# A minibinder against the Sm domain of human Ataxin-2-like protein

The binder covers a largely hydrophobic surface on the Sm domain of human Ataxin-2-like protein, formed by the N-terminal helix, a strand near the C-terminus and their neighbouring side chains. The binder has 93 residues and meets this surface mainly with its own strands.

Target sequence: RMLHFLTAVVGSTCDVKVKNGTTYEGIFKTLSSKFELAVDAVHRKASEPAGGPRREDIVDTMVFKPSDVMLVHFRNVD

Starting binder sequence: NNTDFSLYGLQDKGIVFAEKNLYLFAFTRKKKSKDLNKATLFVFVVDRKTGDYKVYKVSDKPVRLDGASMLYDPEKGIVLVTAGNNIFRVDVQ

A model of the two together, with the target as the first chain:
């Protein structure tokens, strides 16, 4: 039931801020029952607006432990 | 009832991962709302150990969605959510 309202954001672009200060951008995939965060097509956000990441810097799927995550922002929700 | 929320405005909103709970902030509208530029801000407070949750209204009334932003200060244990001309403060743990 709790995960039901998250179905609206599956496939949305999200920013994941982790506790070490790094922010990742990718496509929201799921939040598990243990609150592990899975994100597709992930890249580390640079401080420079350099036109996006190079292809070799993209990770197909990244799983974040809840203890490592501070904040997830969702974009393009419809 | 509460289970069929229309989730609008999760842009610039999201999930705060605090020590005890996750806080999911969502702007919602009633199904028949005629003003698509306003929504009520809710927070789903999820216990990280059990997965149980409760839903709280953060805004008493619908608020404008423009200029929405979110700031989390883990040292102070607060989240500031802005929307329109409003600033909402939520204590987290």
């Amino acid at each position: 039931r709790m995960l039901h309202f998250l179905t609206a954001v599956v496939g949305s672009t999200c920013d994941v801020k982790v506790k070490n200060g790094t922010t990742y951008e990718g496509i929201f995939k799921t939040l598990s029952s243990k609150f592990e965060l899975a994100v597709d097509a992930v890249h580390r956000k640079a401080s420079e607006p350099a036109g996006g990441p190079r292809r070799e810097d993209i990770v197909d799927t990244m799983v974040f432990k809840p203890s490592d995550v501070m904040l997830v922002h969702f974009r393009n929700v419809d | 009832n509460n289970t069929d929320f229309s989730l609008y405005g999760l842009q610039d909103k999201g999930i705060v991962f605090a020590e005890k709970n996750l806080y999911l902030f969502a702007f919602t509208r009633k199904k028949k709302s005629k003003d698509l530029n306003k929504a009520t801000l809710f927070v789903f407070v999820v216990d990280r150990k059990t997965g149980d949750y409760k839903v709280y209204k953060v805004s008493d009334k619908p608020v404008r969605l423009d200029g929405a932003s979110m700031l989390y200060d883990p040292e102070k244990g607060i989240v500031l959510v802005t929307a329109g001309n409003n600033i909402f403060r939520v204590d987290v743990q």

All structures and outcomes are computed, with each effect judged by a structure prediction model's interface score and nothing measured in a laboratory. Each variant is built from, and compared with, the best design so far, called the incumbent. Residues belong to the binder unless identified as the target's.

## Phe17Leu/Leu22Trp

Phe17, in strand 1, lies against target Pro66, Val69, Met70 and Val72, and shares a backbone hydrogen bond with that methionine. Leu22, in strand 2, touches target Phe35.

The variant is far inferior by the score, and the starting design stays. The model cannot place it reliably on the target. Shrinking one interface side chain while enlarging another may spoil the fit, but the two effects cannot be separated.

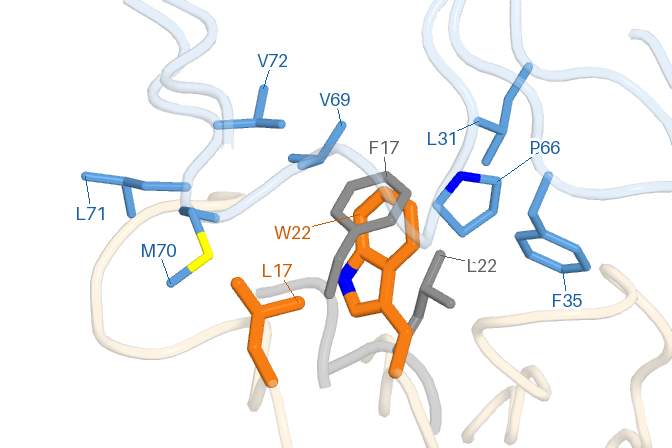
Phe17Leu/Leu22Trp, with old side chains in gray, new ones in orange, and target residues including Phe35, Pro66, Val69 and Met70 in blue. Dashes in these pictures mark polar contacts in a single prediction; the text goes by what most predictions agree on, which may be fewer bonds.

## Ile15Val/Leu24Tyr

Ile15, in strand 1, pairs its backbone with target Val72 and contacts target Phe74. Leu24, in strand 2, rests on Phe5 and Leu6 of the target helix.

By the score this pair is far inferior, and it is dropped. No dependable pose is available to explain why. Valine offers less nonpolar surface and tyrosine brings a hydroxyl to a hydrophobic patch, so either could contribute.

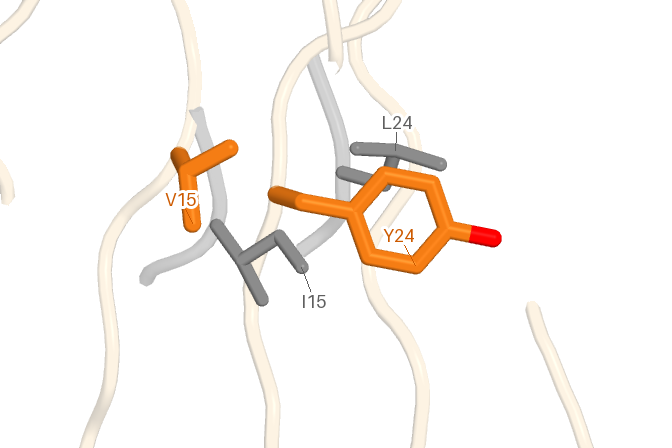
Ile15Val/Leu24Tyr, with the parent binder superposed on the variant.

## Thr28Phe/Met70Tyr

Thr28, in strand 2, has no persistent target contact, while binder Met70, in strand 5, touches target His73.

The variant is superior by the score and becomes the incumbent. Tyr70 reaches both Leu71 and His73 on the target strand, whereas Phe28 finds no consistent partner. Elsewhere, Lys13 gains packing with target Val9 and Phe74, and Leu24 loses target Leu6. Broader coverage by the tyrosine ring is a plausible reason for the gain, although neither mutation is tested alone.

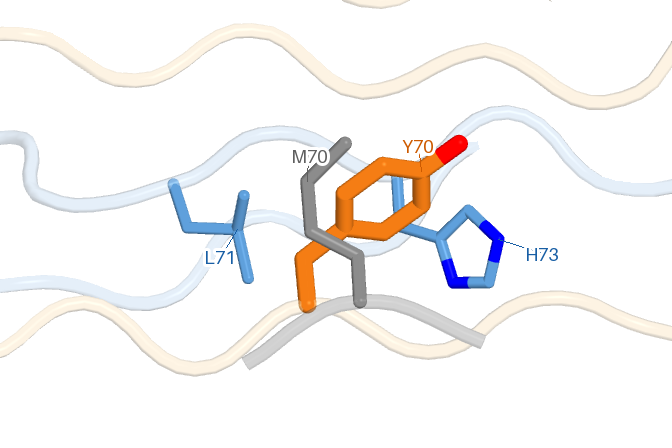
Met70Tyr beside target Leu71 and His73.

## Gly51Trp/Pro74Tyr

Gly51, in strand 4, only grazes target Arg1 and Phe35. The loop residue Pro74 sits against target Met70.

The score is essentially unchanged, so neither mutation is kept. Trp51 contacts target Met2, Ser33 and Phe35 and hydrogen-bonds to the serine's backbone, while Tyr74 leaves target Met70 for target Lys19. The added contacts may be worth little, or the two changes may cancel.

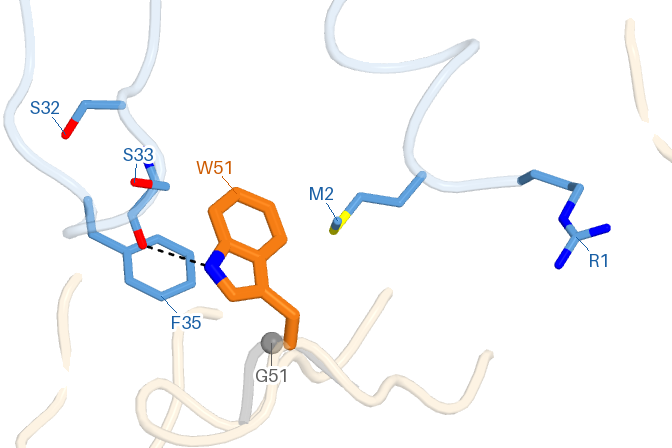
Gly51Trp with target Arg1, Met2, Ser32, Ser33 and Phe35.

## Gln11Lys/Leu24Phe

Gln11, in strand 1, makes marginal contact with target Asp78. Leu24 at this stage touches only target Phe5.

This combination is superior by the score, and both mutations carry forward. Phe24 spans target Phe5, Leu6 and Val9, while Lys11 merely brushes target Asn76. The contacts suggest that a larger, wholly nonpolar ring covers the helix better, though a contribution from the lysine is not excluded.

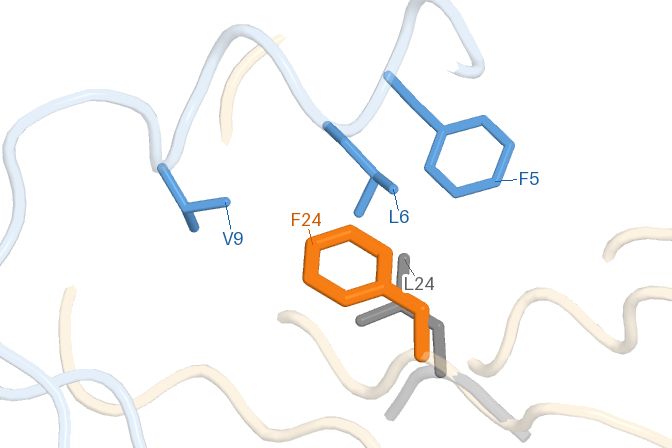
Leu24Phe with target Phe5, Leu6 and Val9.

## Phe17Tyr/Phe24Leu

In the incumbent, Phe17 contacts target Leu31, Pro66 and Val69, and Phe24 covers target Phe5, Leu6 and Val9.

The variant is level by the score, leaving the incumbent in place. Tyr17 keeps the backbone pairing with target Met70 and adds a hydrogen bond to the backbone of target Phe35. Leu24 touches target Met2 and Phe5, and the binder's N-terminal segment picks up target Arg1. These additions may offset the loss of the ring at position 24.

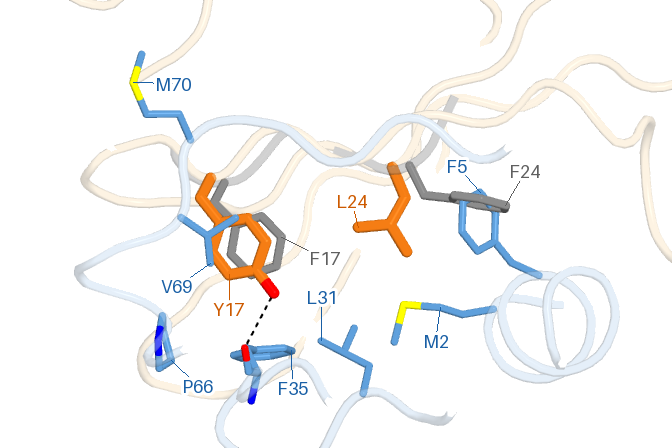
Phe17Tyr/Phe24Leu among target residues including Met2, Phe5, Phe35, Pro66 and Met70.

## Gly14Tyr/Ala68Leu

Gly14 lies in strand 1, just within reach of target Val72 and Phe74. Ala68, in a loop, hydrogen-bonds through its backbone to target His73.

The result is far inferior by the score and is discarded, with no trustworthy placement of the binder. Gly14 falls between two residues that pair with the target backbone, so a bulky ring there might obstruct the pairing. This variant does not isolate that effect.

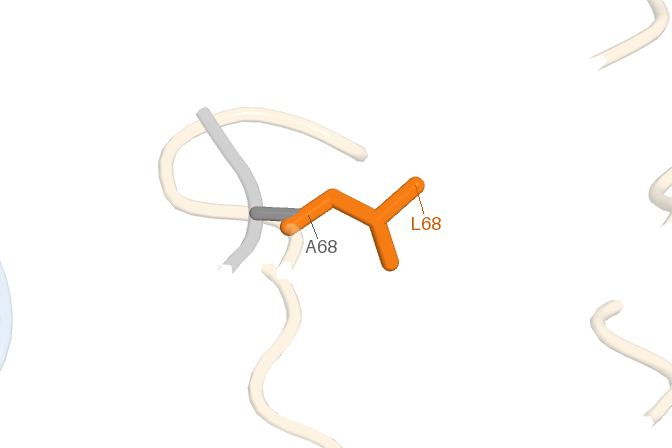
Ala68Leu, with the parent binder overlaid on the variant.

## Lys30Asp/Arg48Leu

Lys30, in strand 2, makes no lasting contact with the target, and the loop residue Arg48 leans on target Phe35.

The variant scores about the same and is not adopted. Leu48 still meets target Phe35, and Asp30 remains unengaged. Asp52 gains a salt bridge to target Arg1, while Leu22 loses target Phe35. Leucine can apparently stand in for the nonpolar stem of arginine.

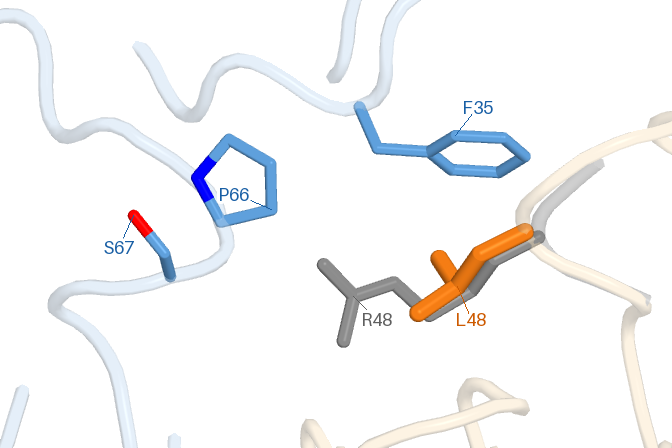
Arg48Leu with target Phe35, Pro66 and Ser67.

## Lys11Met/Lys30Asp

Lys11 has only a glancing contact with target Asn76, and Lys30 has no regular partner on the target.

By the score the two designs are comparable, and the incumbent stands. Met11 and Asp30 are as peripheral as the lysines they replace, which probably explains the tolerance to altered charge. Asp12 gains packing with target His73, while Ala68 and Tyr70 lose their contacts with it.

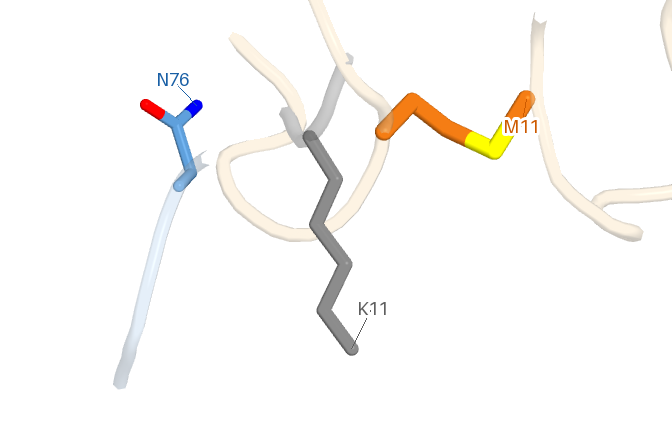
Lys11Met near target Asn76.

## Lys13Leu/Ala68Ile

Lys13, in strand 1, lies across target Val9 and Phe74 and pairs with the latter's backbone. Ala68 has its backbone hydrogen bond to target His73.

Superior by the score, this variant takes over as incumbent. Leu13 preserves the lysine's contacts and adds target Phe5. Ile68 loses the hydrogen bond and only skims target His73, while Phe24 gains target Leu3 and Leu31 but gives up target Val9. The likeliest reading is that an uncharged side chain at position 13 suits the hydrophobic patch between helix and strand, though the gain belongs to the pair.

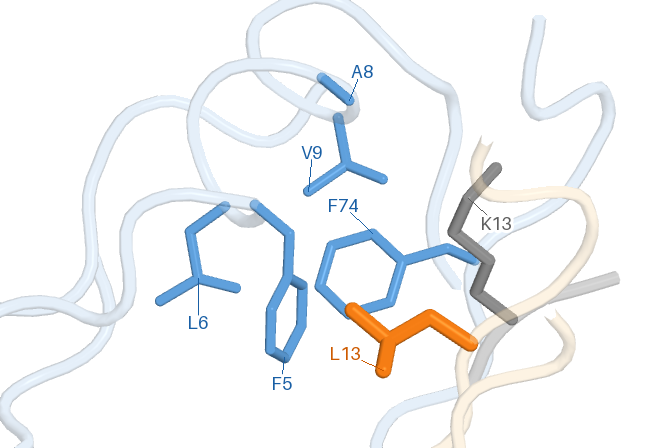
Lys13Leu with target Phe5, Leu6, Ala8, Val9 and Phe74.

## Leu13Trp/Phe17Leu

Leu13 bridges target Phe5, Val9 and Phe74. Further along the same strand, Phe17 covers target Pro66, Val69 and Met70.

The variant is far inferior by the score and is set aside. Trp13 reaches target Ser12, Cys14, Phe28 and Val72 but leaves target Phe5. Leu17 touches target Phe35 and Val69 and loses the backbone bond to target Met70. Both variants containing Leu17 fare badly, which suggests that the ring helps seat the strand, but each also introduces a tryptophan that could be responsible.

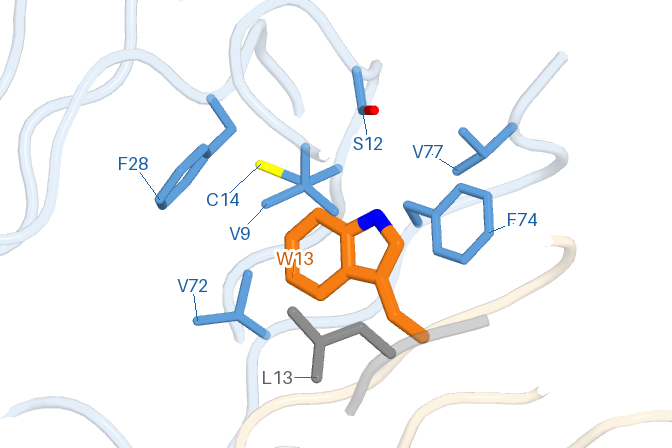
Leu13Trp among target residues including Val9, Ser12, Cys14, Phe28, Val72 and Phe74.

## Phe17Gly/Val46Phe

Phe17 again starts against target Pro66, Val69 and Met70, and Val46, in strand 3, touches target Phe35.

This pair is inferior by the score, so the incumbent remains. Gly17 retains the backbone bond to target Met70 but none of the packing. Phe46 contacts target Leu3 as well as Phe35. The missing ring at position 17 is the probable cost, although crowding by Phe46 is also possible.

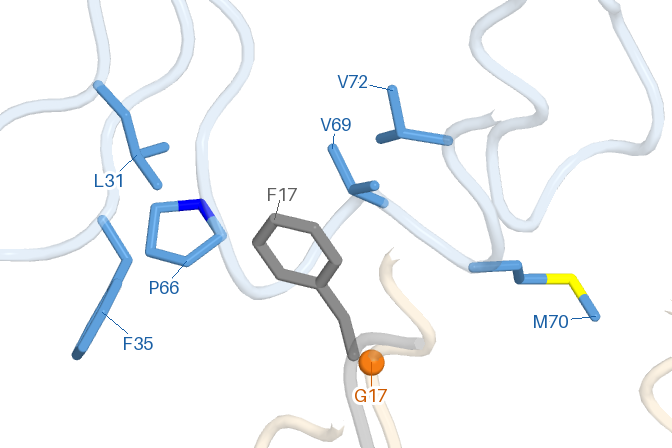
Phe17Gly with target Leu31, Phe35, Pro66, Val69, Met70 and Val72.

## Arg48Gln/Gly51Lys

Arg48 now donates a hydrogen bond to the backbone of target Pro66, and Gly51 makes faint contact with target Phe35.

The score shows no clear difference, and the mutations are not retained. Gln48 and Lys51 both settle against target Phe35. The arginine's hydrogen bond seems either dispensable or balanced by this packing.

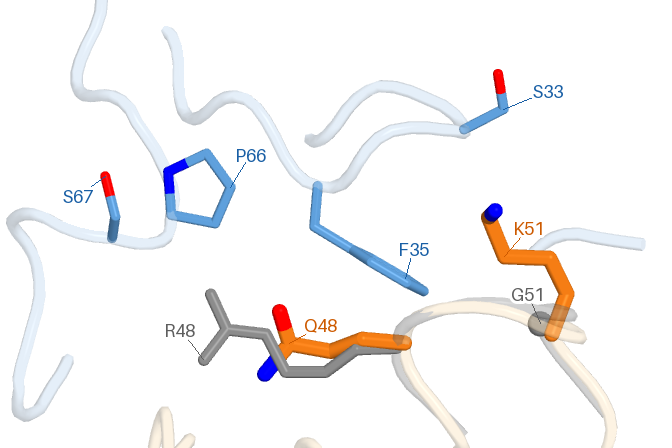
Arg48Gln/Gly51Lys with target Ser33, Phe35, Pro66 and Ser67.

## Gly51Lys/Leu65Ile

Gly51 scarcely reaches target Phe35, and the loop residue Leu65 has no stable target contact.

The variant is on a par with the incumbent by the score and does not replace it. Lys51 again lies on target Phe35, and Ile65 stays uninvolved. Phe24 and Phe44 exchange target Leu3 for target Met2. As with tryptophan, extra contact from position 51 appears to add little.

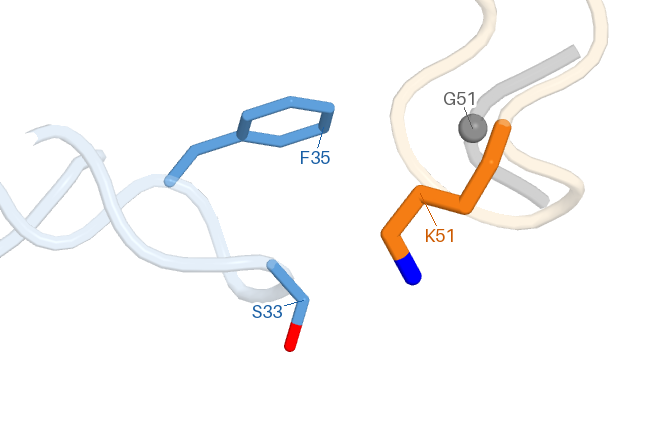
Gly51Lys beside target Ser33 and Phe35.

## The best design

Final sequence: NNTDFSLYGLKDLGIVFAEKNLYFFAFFRKKKSKDLNKATLFVFVVDRKTGDYKVYKVSDKPVRLDGISYLYDPEKGIVLVTAGNNIFRVDVQ

The best design is the Lys13Leu/Ala68Ile variant, which also carries Thr28Phe/Met70Tyr and Gln11Lys/Leu24Phe. It is far superior to the start by the score, and its interface is predicted with confidence. In this model Phe28, initially without a partner, contacts target Phe5.

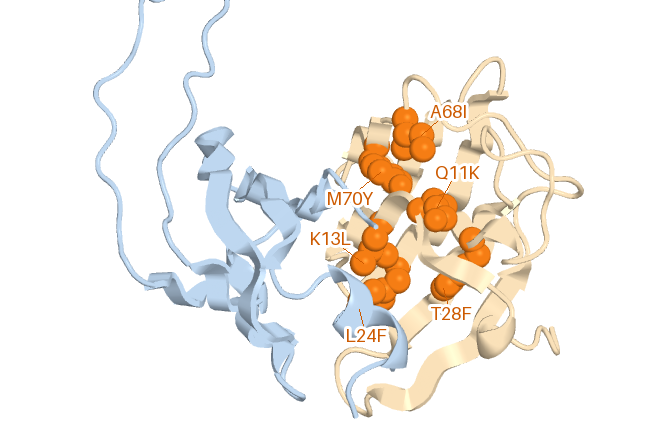
The final complex, with the target in pale blue, the binder in pale orange and side chains that differ from the start as orange spheres.

## What the target wants from a binder

The predictions favor a binder strand that pairs, through positions 13, 15 and 17, with the backbone of target Phe74, Val72 and Met70. The preferred side chains there are leucine at 13, isoleucine at 15 and an aromatic ring at 17. Phenylalanines at 24, 28 and 44 cover the region around target Phe5, Tyr70 lies over target Leu71 and His73, and the aliphatic Leu22 and Val46 meet target Phe35.

The substitutions tried at positions 30, 48, 51, 65 and 74, and methionine at 11, make little net difference. The predictions disfavor removing the ring at 17. They also argue against tryptophan at 13 or 22, Gly14Tyr/Ala68Leu and Ile15Val/Leu24Tyr, although all of this evidence comes from paired mutations. Overall, they favor hydrophobic coverage of the target's helix and strand that leaves the backbone pairing intact.